The target is a DUF695 domain-containing protein from Bacteroidota, and the site considered here poses a mixed chemical problem. Two stretches of its backbone, L41 to M45 and D96 to I99, offer hydrogen-bonding groups to any strand that can lie alongside them. Around them lies a greasy, aromatic surface that includes W7, W42, W89 and W100, and beyond that a rim of charged residues such as R20, R26, D49, R60 and K140. A binder has to satisfy the backbone, fill the greasy surface and place its polar groups sensibly, all at once.

Target sequence: MKIQNHWFEDGPILPIEFTRISSDNRVTLIIDKEAKPIRTLWALMNCTDIDEAKNSLIEREGVKKDSLIHFVNQKDNVTDEIQVEIQNWLKEKNIDSAIWTGLSFSAKTDNERPSVVKIIAHLNEIEHNERQLAEEYIRKAPRQIDTEYRRQIEKEFGWKPID

The starting binder is a minibinder of 88 residues. Its first strand, around residues 4 to 8, pairs with both stretches of target backbone. A loop from M9 to about Y16 crosses the aromatic surface, helix 1 runs over the target's strands and charged rim, and helix 2 touches the target more sparingly, chiefly through W69 and R80.

Starting binder sequence: HSYQLALIMYFMPANYNSGNSGLEGAISIAEAWLEMLRELLDELSEQEAAAEGEEDEAAVEERREQREWLERNYEETSRRLRRLQAQQ

Computed backbone of the complex, before any changes:
């Protein structure tokens, strides 16, 4: 039995990295197939949240490749390696389905994976207020999200995890 | 049998605490969902600007439907968050 309104720290193992520059110039976490896989987090969605809207999303978005929000059901036939890993995790947890974001590399980096050198240069070039928000985002990411870029950013800027 | 849907997450809202449950947990999940929705709305706007009217009608309609869904969910989640915060 799983508790609602609770963050769990034993999510699927997925390749996650700080390789997207957002519209407000933060450096954000995405699924990045070139990154080292790490353990993610998860929560149950329930009827008292926005479950009806999320169920409507599930019905329309399904397993479409170009969807901004991805979905997989435990019983779907999937071939994408990310979907396969999440589906295996669903079976292990005995959960019906999962959703996650479909965001990818930013146009600000020509829709390509930026190097850590480019990410550090970006963080040095943005305005003070933007850098403060970028710092907050990076430091508030759960400690278990221990990525290569995060370690280099910590070395360069001293932005240690907050909690 | 109740249908169970997991939200997979790797970034956290400002109030994340691994021990949170109940009201604090619900607030944290709503905040994470709002952040996700905001990023998706921003991505849609960037895709629309990059296309500059060069997409066919089906692609334009699909993007409009995605935006309407995201905006509705953002509004609903914002109202839920305010209700939860009022209970603190």
């Amino acid at each position: 039995m799983k508790i609602q309104n609770h963050w769990f720290e034993d999510g699927p193992i997925l390749p996650i990295e700080f390789t997207r520059i957002s519209s407000d110039n933060r450096v954000t976490l995405i699924i990045d197939k070139e990154a080292k896989p790490i353990r993610t987090l998860w929560a149950l969605m329930n009827c008292t949240d926005i479950d009806e809207a999320k169920n409507s999303l599930i019905e329309r978005e399904g397993v479409k490749k170009d969807s901004l929000i991805h979905f997989v059901n435990q019983k779907d036939n999937v071939t994408d390696e990310i979907q396969v890993e999440i589906q295996n995790w669903l079976k292990e947890k005995n959960i019906d389905s999962a959703i996650w974001t479909g965001l990818s590399f930013s146009a600000k980096t020509d829709n390509e994976r930026p190097s850590v050198v480019k990410i550090i240069a970006h963080l040095n070039e943005i305005e003070h207020n933007e850098r403060q928000l970028a710092e907050e985002y990076i430091r508030k990411a759960p400690r278990q999200i221990d990525t290569e870029y995060r370690r280099q950013i910590e070395k360069e800027f001293g932005w240690k995890p907050i909690d | 049998h109740s249908y169970q849907l997991a939200l997979i997450m790797y970034f956290m809202p400002a109030n994340y605490n691994s021990g949170n449950s109940g009201l604090e947990g619900a607030i944290s999940i709503a905040e994470a969902w709002l952040e996700m929705l905001r990023e998706l709305l921003d991505e849609l706007s960037e895709q629309e600007a990059a296309a500059e009217g060069e997409e066919d009608e089906a692609a334009v309609e699909e993007r409009r439907e995605q935006r309407e869904w995201l905006e509705r969910n953002y509004e609903e989640t914002s109202r839920r968050l305010r209700r939860l915060q009022a209970q603190q």

Structures and binding outcomes alike are computed predictions, not measurements. Each round changes the template, meaning the best design so far, and a mutation is carried forward only if the prediction improves.

The first round makes the mutation Y16L. In the template, Y16 sits in the binder's loop, packs against the target's W7 and L41, and hydrogen-bonds to E9. Versus the template, the Y16L variant is probably an equally good binder, so Y16 stays. L16 still rests on W7 but loses L41 and the hydrogen bond. Leucine has no hydroxyl to offer E9, yet its greasy side chain still suits the tryptophan, which may be enough to hold the balance.

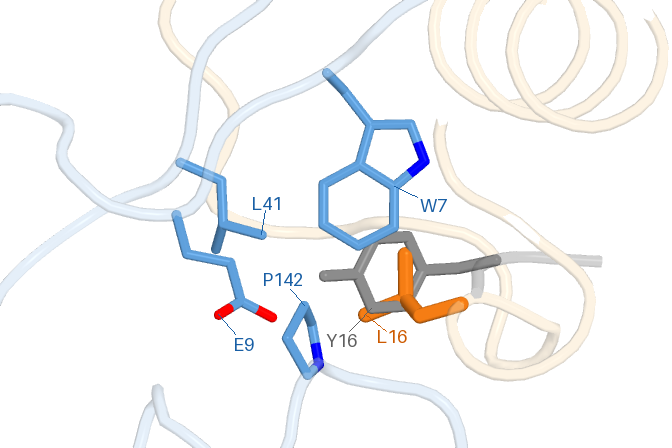
Close-up of Y16L, with the old side chain in gray, the new one in orange, and target residues W7, E9, L41 and P142 in blue. These views use one predicted model apiece and draw its polar contacts as dashes; the text follows the consensus of the predictions, so the two can differ.

The next round pairs two mutations, E43D and E65H. On helix 1, E43 forms a salt bridge with the target's R20 and lies against L68 and L103; on helix 2, E65 makes only faint contact with R60. Here the E43D and E65H pair is predicted to keep binding steady, and the template is unchanged. D43 retains the salt bridge and L103 but gives up L68, while H65 finds no lasting partner. The binder's E62 now forms a salt bridge with R60. Aspartate carries the same charge as glutamate on a shorter side chain, which probably explains why the link to R20 survives.

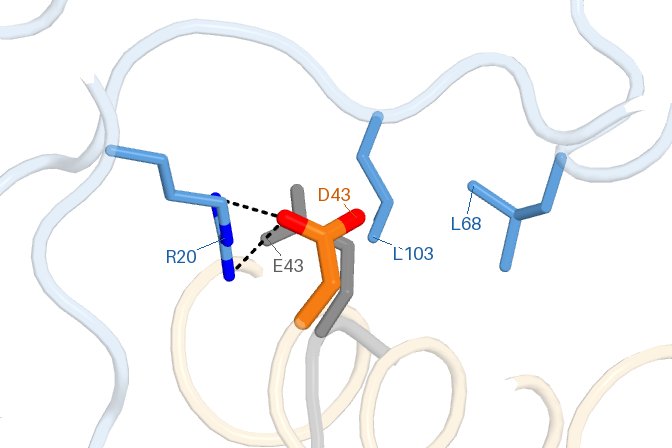
Close-up of E43D, shown with target residues R20, L68 and L103.

The binder's strand is tested next, with L5V. L5 packs against the target's M45, S97, A98 and I99, while its backbone pairs with that of M45. After L5V, the binder is expected to show parity in affinity with the template, and L5 is kept. V5 keeps the backbone pairing and its contacts with M45 and I99, but no longer packs on S97 or A98. Valine is smaller than leucine and just as greasy, so a partial loss of contact with little net effect is plausible.

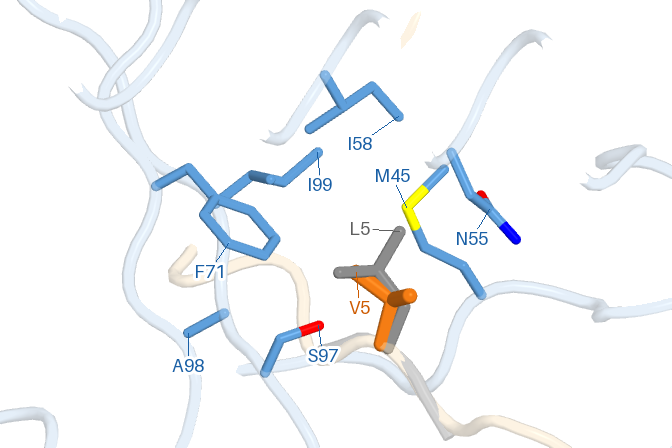
Close-up of L5V, shown with target residues M45, N55, I58, F71, S97, A98 and I99.

Position 43 returns with a different chemistry: E43Y. The glutamate's salt bridge to R20 and its packing on L68 and L103 are again at stake. Following E43Y, this binder is predicted to bind the target as strongly as before, so the template keeps E43. Y43 cannot form the salt bridge, but it packs on R20, L68 and L103 together. The likely reading is that an aromatic ring, at home against both greasy side chains and an arginine, makes up for the missing charge.

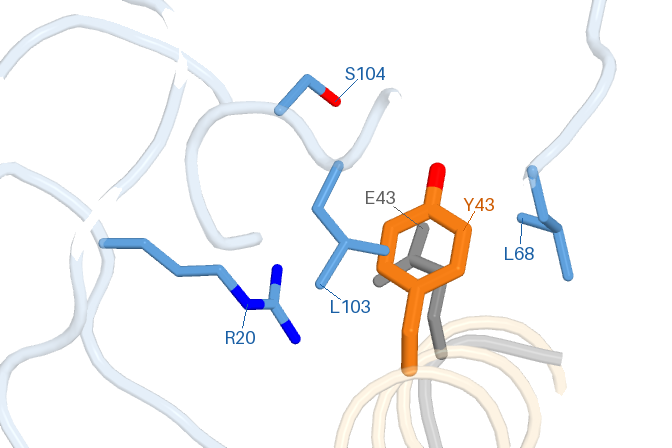
Close-up of E43Y, shown with target residues R20, L68, L103 and S104.

The following round turns to helix 2 with T77V. T77 has no steady contact with the target. The T77V variant is thought to leave this binder just as able to bind the target, and the template does not change. V77 makes no steady contact either. Small differences appear elsewhere, such as a hydrogen bond from the binder's N20 to H6, but a residue that does not reach the target would be expected to matter little.

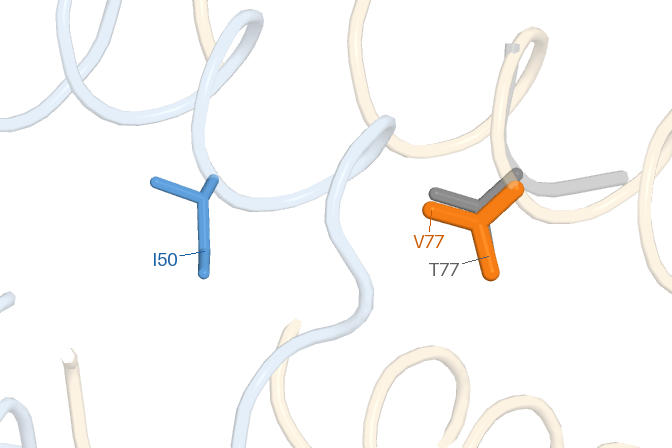
Close-up of T77V, shown with target residue I50.

Back on the strand, A6Q replaces a small residue in a crowded place. A6 packs against the target's W42, W89, I95 and A98, and its backbone pairs with S97 and I99. Here's the takeaway for A6Q: binding is predicted to deteriorate, and A6 stays. The whole binder shifts in the model. Q6 keeps only loose contact with W42, A43, L44, S97 and I99, its backbone pairing is gone, and the neighboring Q4 loses its own pairing with D96. A longer, polar side chain probably cannot fit among these greasy residues without pushing the strand out of register with the target.

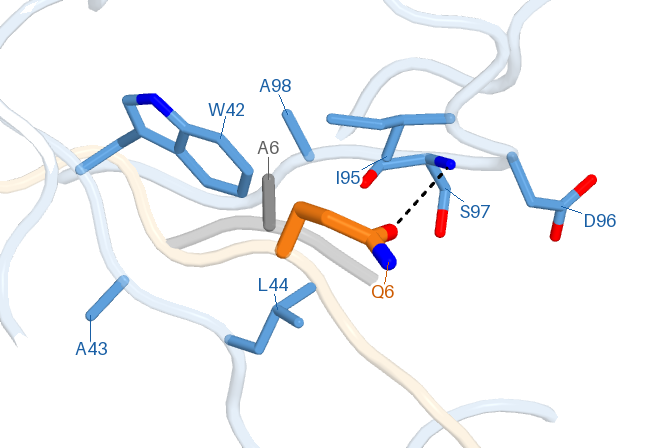
Close-up of A6Q, shown with target residues W42, A43, L44, I95, D96, S97 and A98.

T77F then puts a large aromatic residue where T77 makes no steady contact. Versus the template, the T77F variant is probably an equally good binder, and T77 remains. F77 only grazes the target's M45. The added greasy bulk seems to find too little target surface to earn anything.

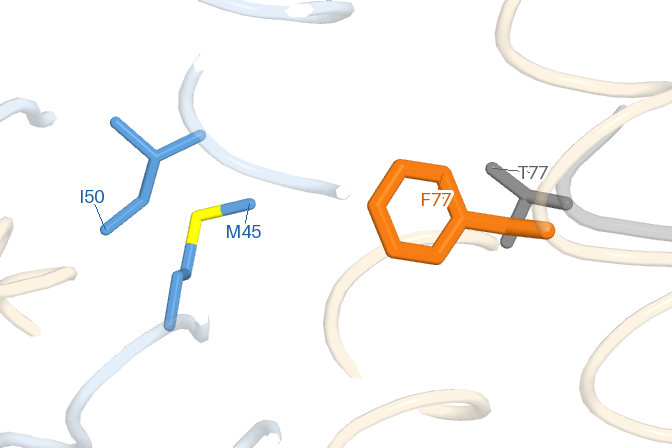
Close-up of T77F, shown with target residues M45 and I50.

On helix 1, the next mutation is A30Q. A30 has no steady contact with the target. Here A30Q is predicted to raise binding, and Q30 joins the template. Yet Q30 has no steady target contact in this model either. Elsewhere the binder's W33 gains packing on M45, while D42 loses both its hydrogen bond to S23 and its packing there. These contacts do not explain the gain.

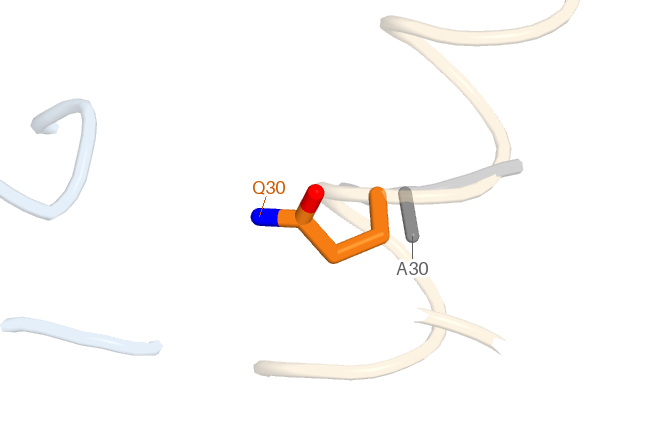
Close-up of A30Q, where no target residue is close enough to be drawn.

Two mutations come together in the next round, N17R and W69F. N17, in the loop, brushes the target's D163; W69, on helix 2, packs against A53, L57 and I69. After N17R and W69F, the binder is expected to show a loss in affinity relative to the template, and neither is kept. R17 finds no steady contact, and F69 packs on R60 instead of the three greasy residues. Phenylalanine is smaller than tryptophan, so the lost packing on helix 2 is a reasonable suspect, but the pair was not separated and N17R may share the blame.

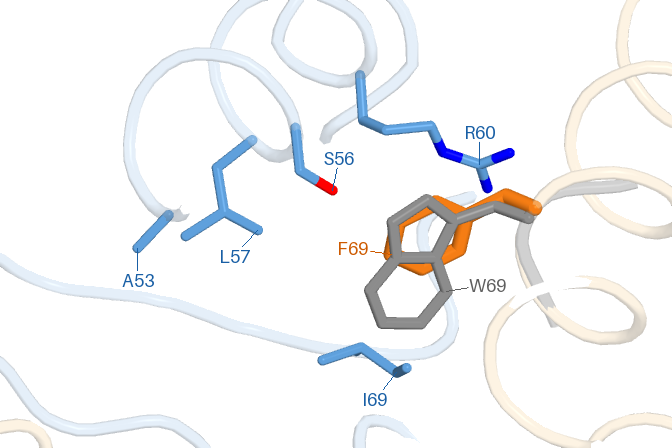
Close-up of W69F, shown with target residues A53, S56, L57, R60 and I69.

The loop's Y10F removes a single hydroxyl group. Y10 packs against the target's I16, L29, I30, T40 and I145, and hydrogen-bonds to T101. Following Y10F, this binder is predicted to bind the target more strongly, and F10 enters the template. F10 keeps I16, L29 and I30, adds I31, W100 and T101, and its backbone now hydrogen-bonds to Y137. The likely reason is that this pocket is mostly greasy, so a ring without a polar group is more at ease in it, even at the cost of the bond to T101.

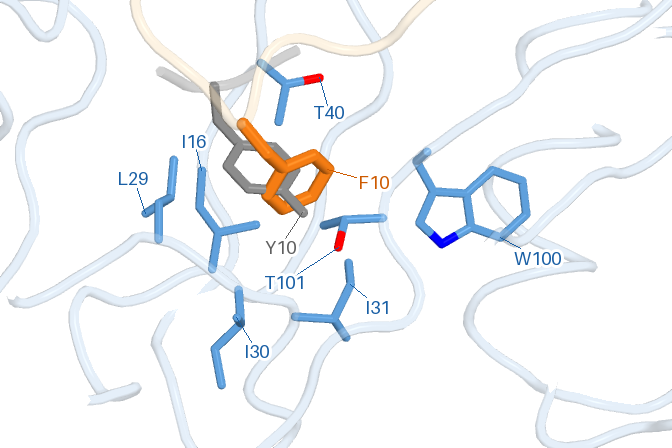
Close-up of Y10F, shown with target residues I16, L29, I30, I31, T40, W100 and T101.

A32Y tests a larger residue on helix 1. A32 is small and sits against the target's W7. The A32Y variant is thought to leave this binder less able to bind the target, and A32 stays. Y32 holds no steady contact, not even with W7, and the binder's M36 and E46 lose their packing on W100 and S23. Tyrosine is far bulkier than alanine, and there is probably no room for it where the helix runs close to the target.

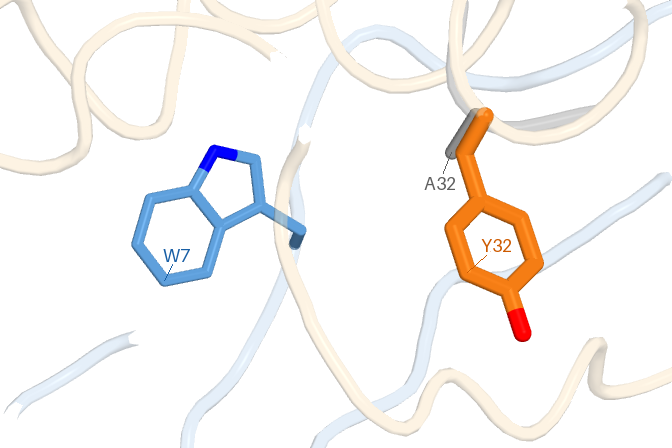
Close-up of A32Y, shown with target residue W7.

Another pair follows, M12P in the loop and L40I on helix 1. M12 packs against the target's L29, Y137, K140 and A141; L40 packs against L68, I69 and L103. Here's the takeaway for M12P with L40I: binding is predicted to improve, and both enter the template. P12 trades L29 for P142 and gains a backbone hydrogen bond to K140, while I40 keeps all three of its partners. The binder's E35 also adds a salt bridge with K140. Proline is rigid and may hold the loop in a useful shape, but since the two mutations arrive together, neither can claim the gain.

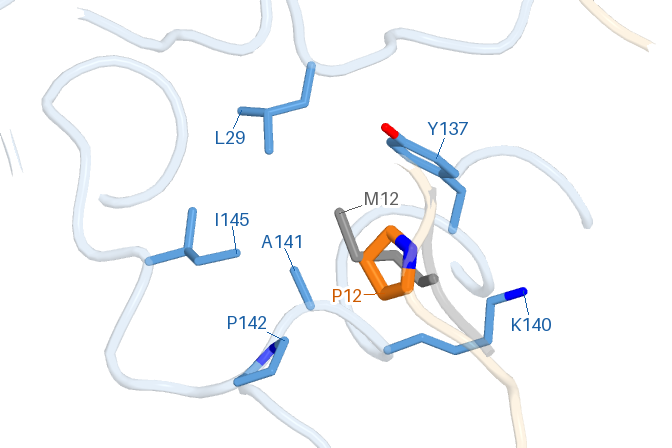
Close-up of M12P, shown with target residues L29, Y137, K140, A141, P142 and I145.

E35Q next removes a charge from helix 1. E35 forms salt bridges with both R26 and K140 of the target. Versus the template, the E35Q variant is probably an equally good binder, so E35 is retained. Q35 only grazes R26 and loses K140. Glutamine is similar in size but neutral, so the salt bridges go; that the prediction holds suggests they add little on this exposed rim.

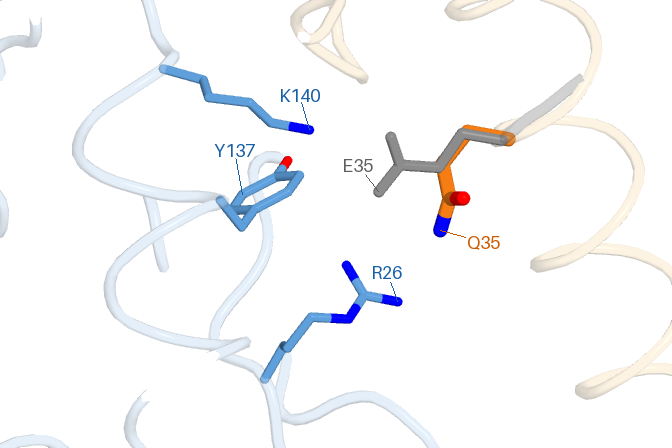
Close-up of E35Q, shown with target residues R26, Y137 and K140.

The loop is then changed at two adjacent positions, M9I and F10Y. M9 packs against the target's W7, L41 and P142 and pairs through its backbone with L41; F10 fills the pocket described above. Here M9I with F10Y is predicted to lower binding, and the template stands. I9 keeps the pairing, W7 and L41 but loses P142. Y10 regains T40 but gives up W100 and the backbone bond to Y137. Returning a polar hydroxyl to a greasy pocket is a likely cost, though this pair alone cannot show which mutation matters.

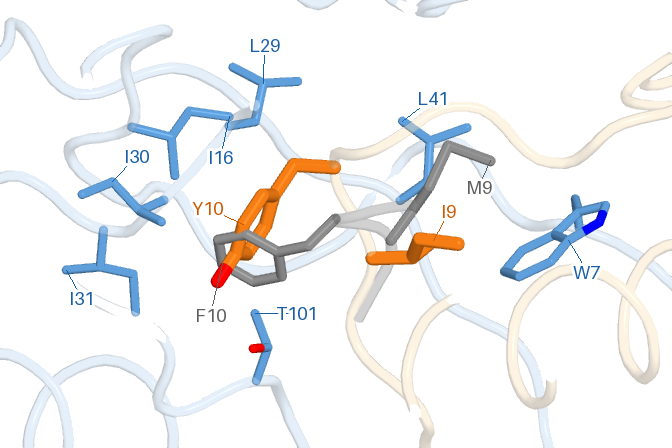
Close-up of F10Y and M9I, shown with target residues W7, I16, L29, I30, I31, L41 and T101.

F10M keeps position 10 greasy but removes the ring. F10 packs against I16, L29, I30, I31, W100 and T101, with its backbone bonded to Y137. After F10M, the binder is expected to show parity in affinity with the template, which keeps F10. M10 holds I16, I31, T101 and the backbone bond, but loses L29, I30 and W100. Methionine is also nonpolar and is flexible, which may offset the thinner packing.

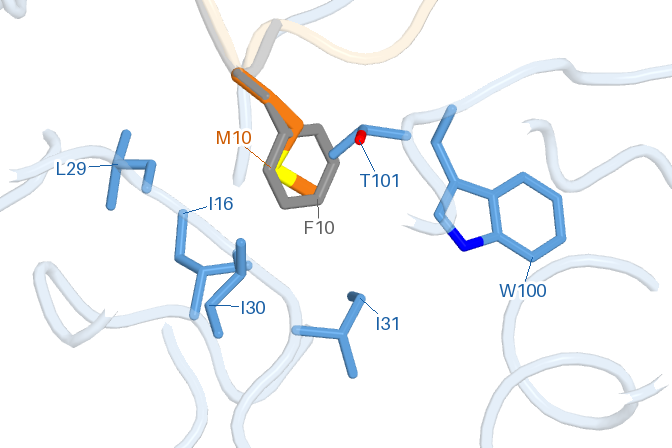
Close-up of F10M, shown with target residues I16, L29, I30, I31, W100 and T101.

F10Y now appears alone, with the same contacts of F10 at stake. Following F10Y, this binder is predicted to bind the target more weakly, and F10 stays. Y10 packs on I16, L29, I30, I31, T40 and T101, but W100 and the backbone bond to Y137 are lost, as is P12's backbone bond to K140. The result mirrors the gain from Y10F and fits the same inference: the hydroxyl is a burden here.

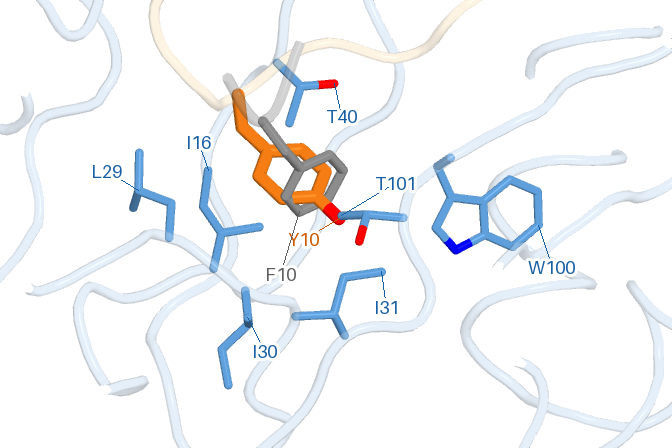
Close-up of F10Y, shown with target residues I16, L29, I30, I31, T40, W100 and T101.

Q30M revisits helix 1. In the present template, Q30 hydrogen-bonds to the target's D49. The Q30M variant is thought to leave this binder just as able to bind the target, and Q30 is kept. M30 cannot replace that bond and merely brushes N46. The hydrogen bond to D49 therefore seems to contribute little by itself.

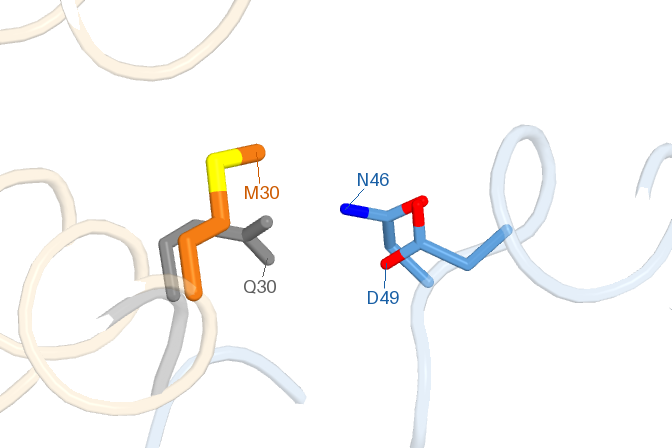
Close-up of Q30M, shown with target residues N46 and D49.

The best design overall is therefore the template carrying A30Q, Y10F, M12P and L40I, which is predicted to bind far more strongly than the starting binder.

Final binder sequence: HSYQLALIMFFPPANYNSGNSGLEGAISIQEAWLEMLREILDELSEQEAAAEGEEDEAAVEERREQREWLERNYEETSRRLRRLQAQQ

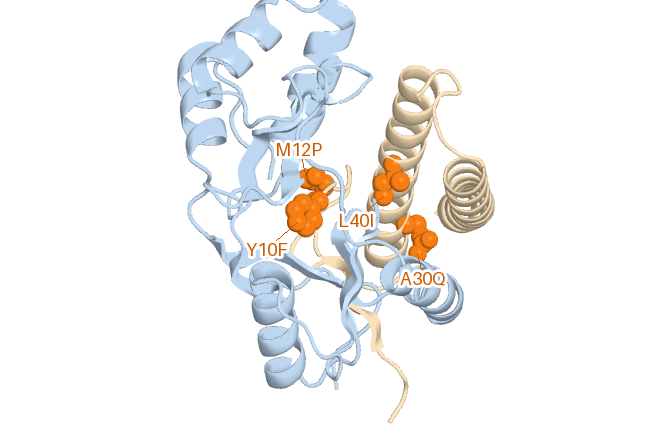
The whole final complex, with the target in pale blue, the binder in pale orange, and the side chains that differ from the start as orange spheres.

What this target wants from a binder, so far as the predictions go, is first a strand that pairs with its backbone on both sides. Position 6 lies at the heart of that strand and favors a small residue such as alanine; the long, polar glutamine is to be avoided. Position 5 needs something greasy, and either leucine or valine serves. Position 10 calls for a nonpolar side chain: phenylalanine and methionine are predicted to do equally well, while tyrosine falls behind whenever it is compared with phenylalanine. Position 32, close against W7, should stay small.

Other positions give softer guidance. Tryptophan at 69 looks worth keeping, though its replacement was tried only alongside N17R. Proline at 12 and isoleucine at 40 are favored as a pair, with their shares unknown, and the effect of isoleucine at 9 is also unresolved. At position 30, glutamine is favored over alanine and methionine matches glutamine, for reasons the contacts do not reveal.

The rim is more forgiving. Position 43 accepts glutamate or tyrosine, and apparently aspartate; position 35 tolerates loss of its charge; position 16 accepts tyrosine or leucine; and position 77 hardly responds to change. The predictions favor spending design effort on the strand and the greasy pocket before adding charges at the edge, and they warn against bulk or polarity where the binder lies closest to the target.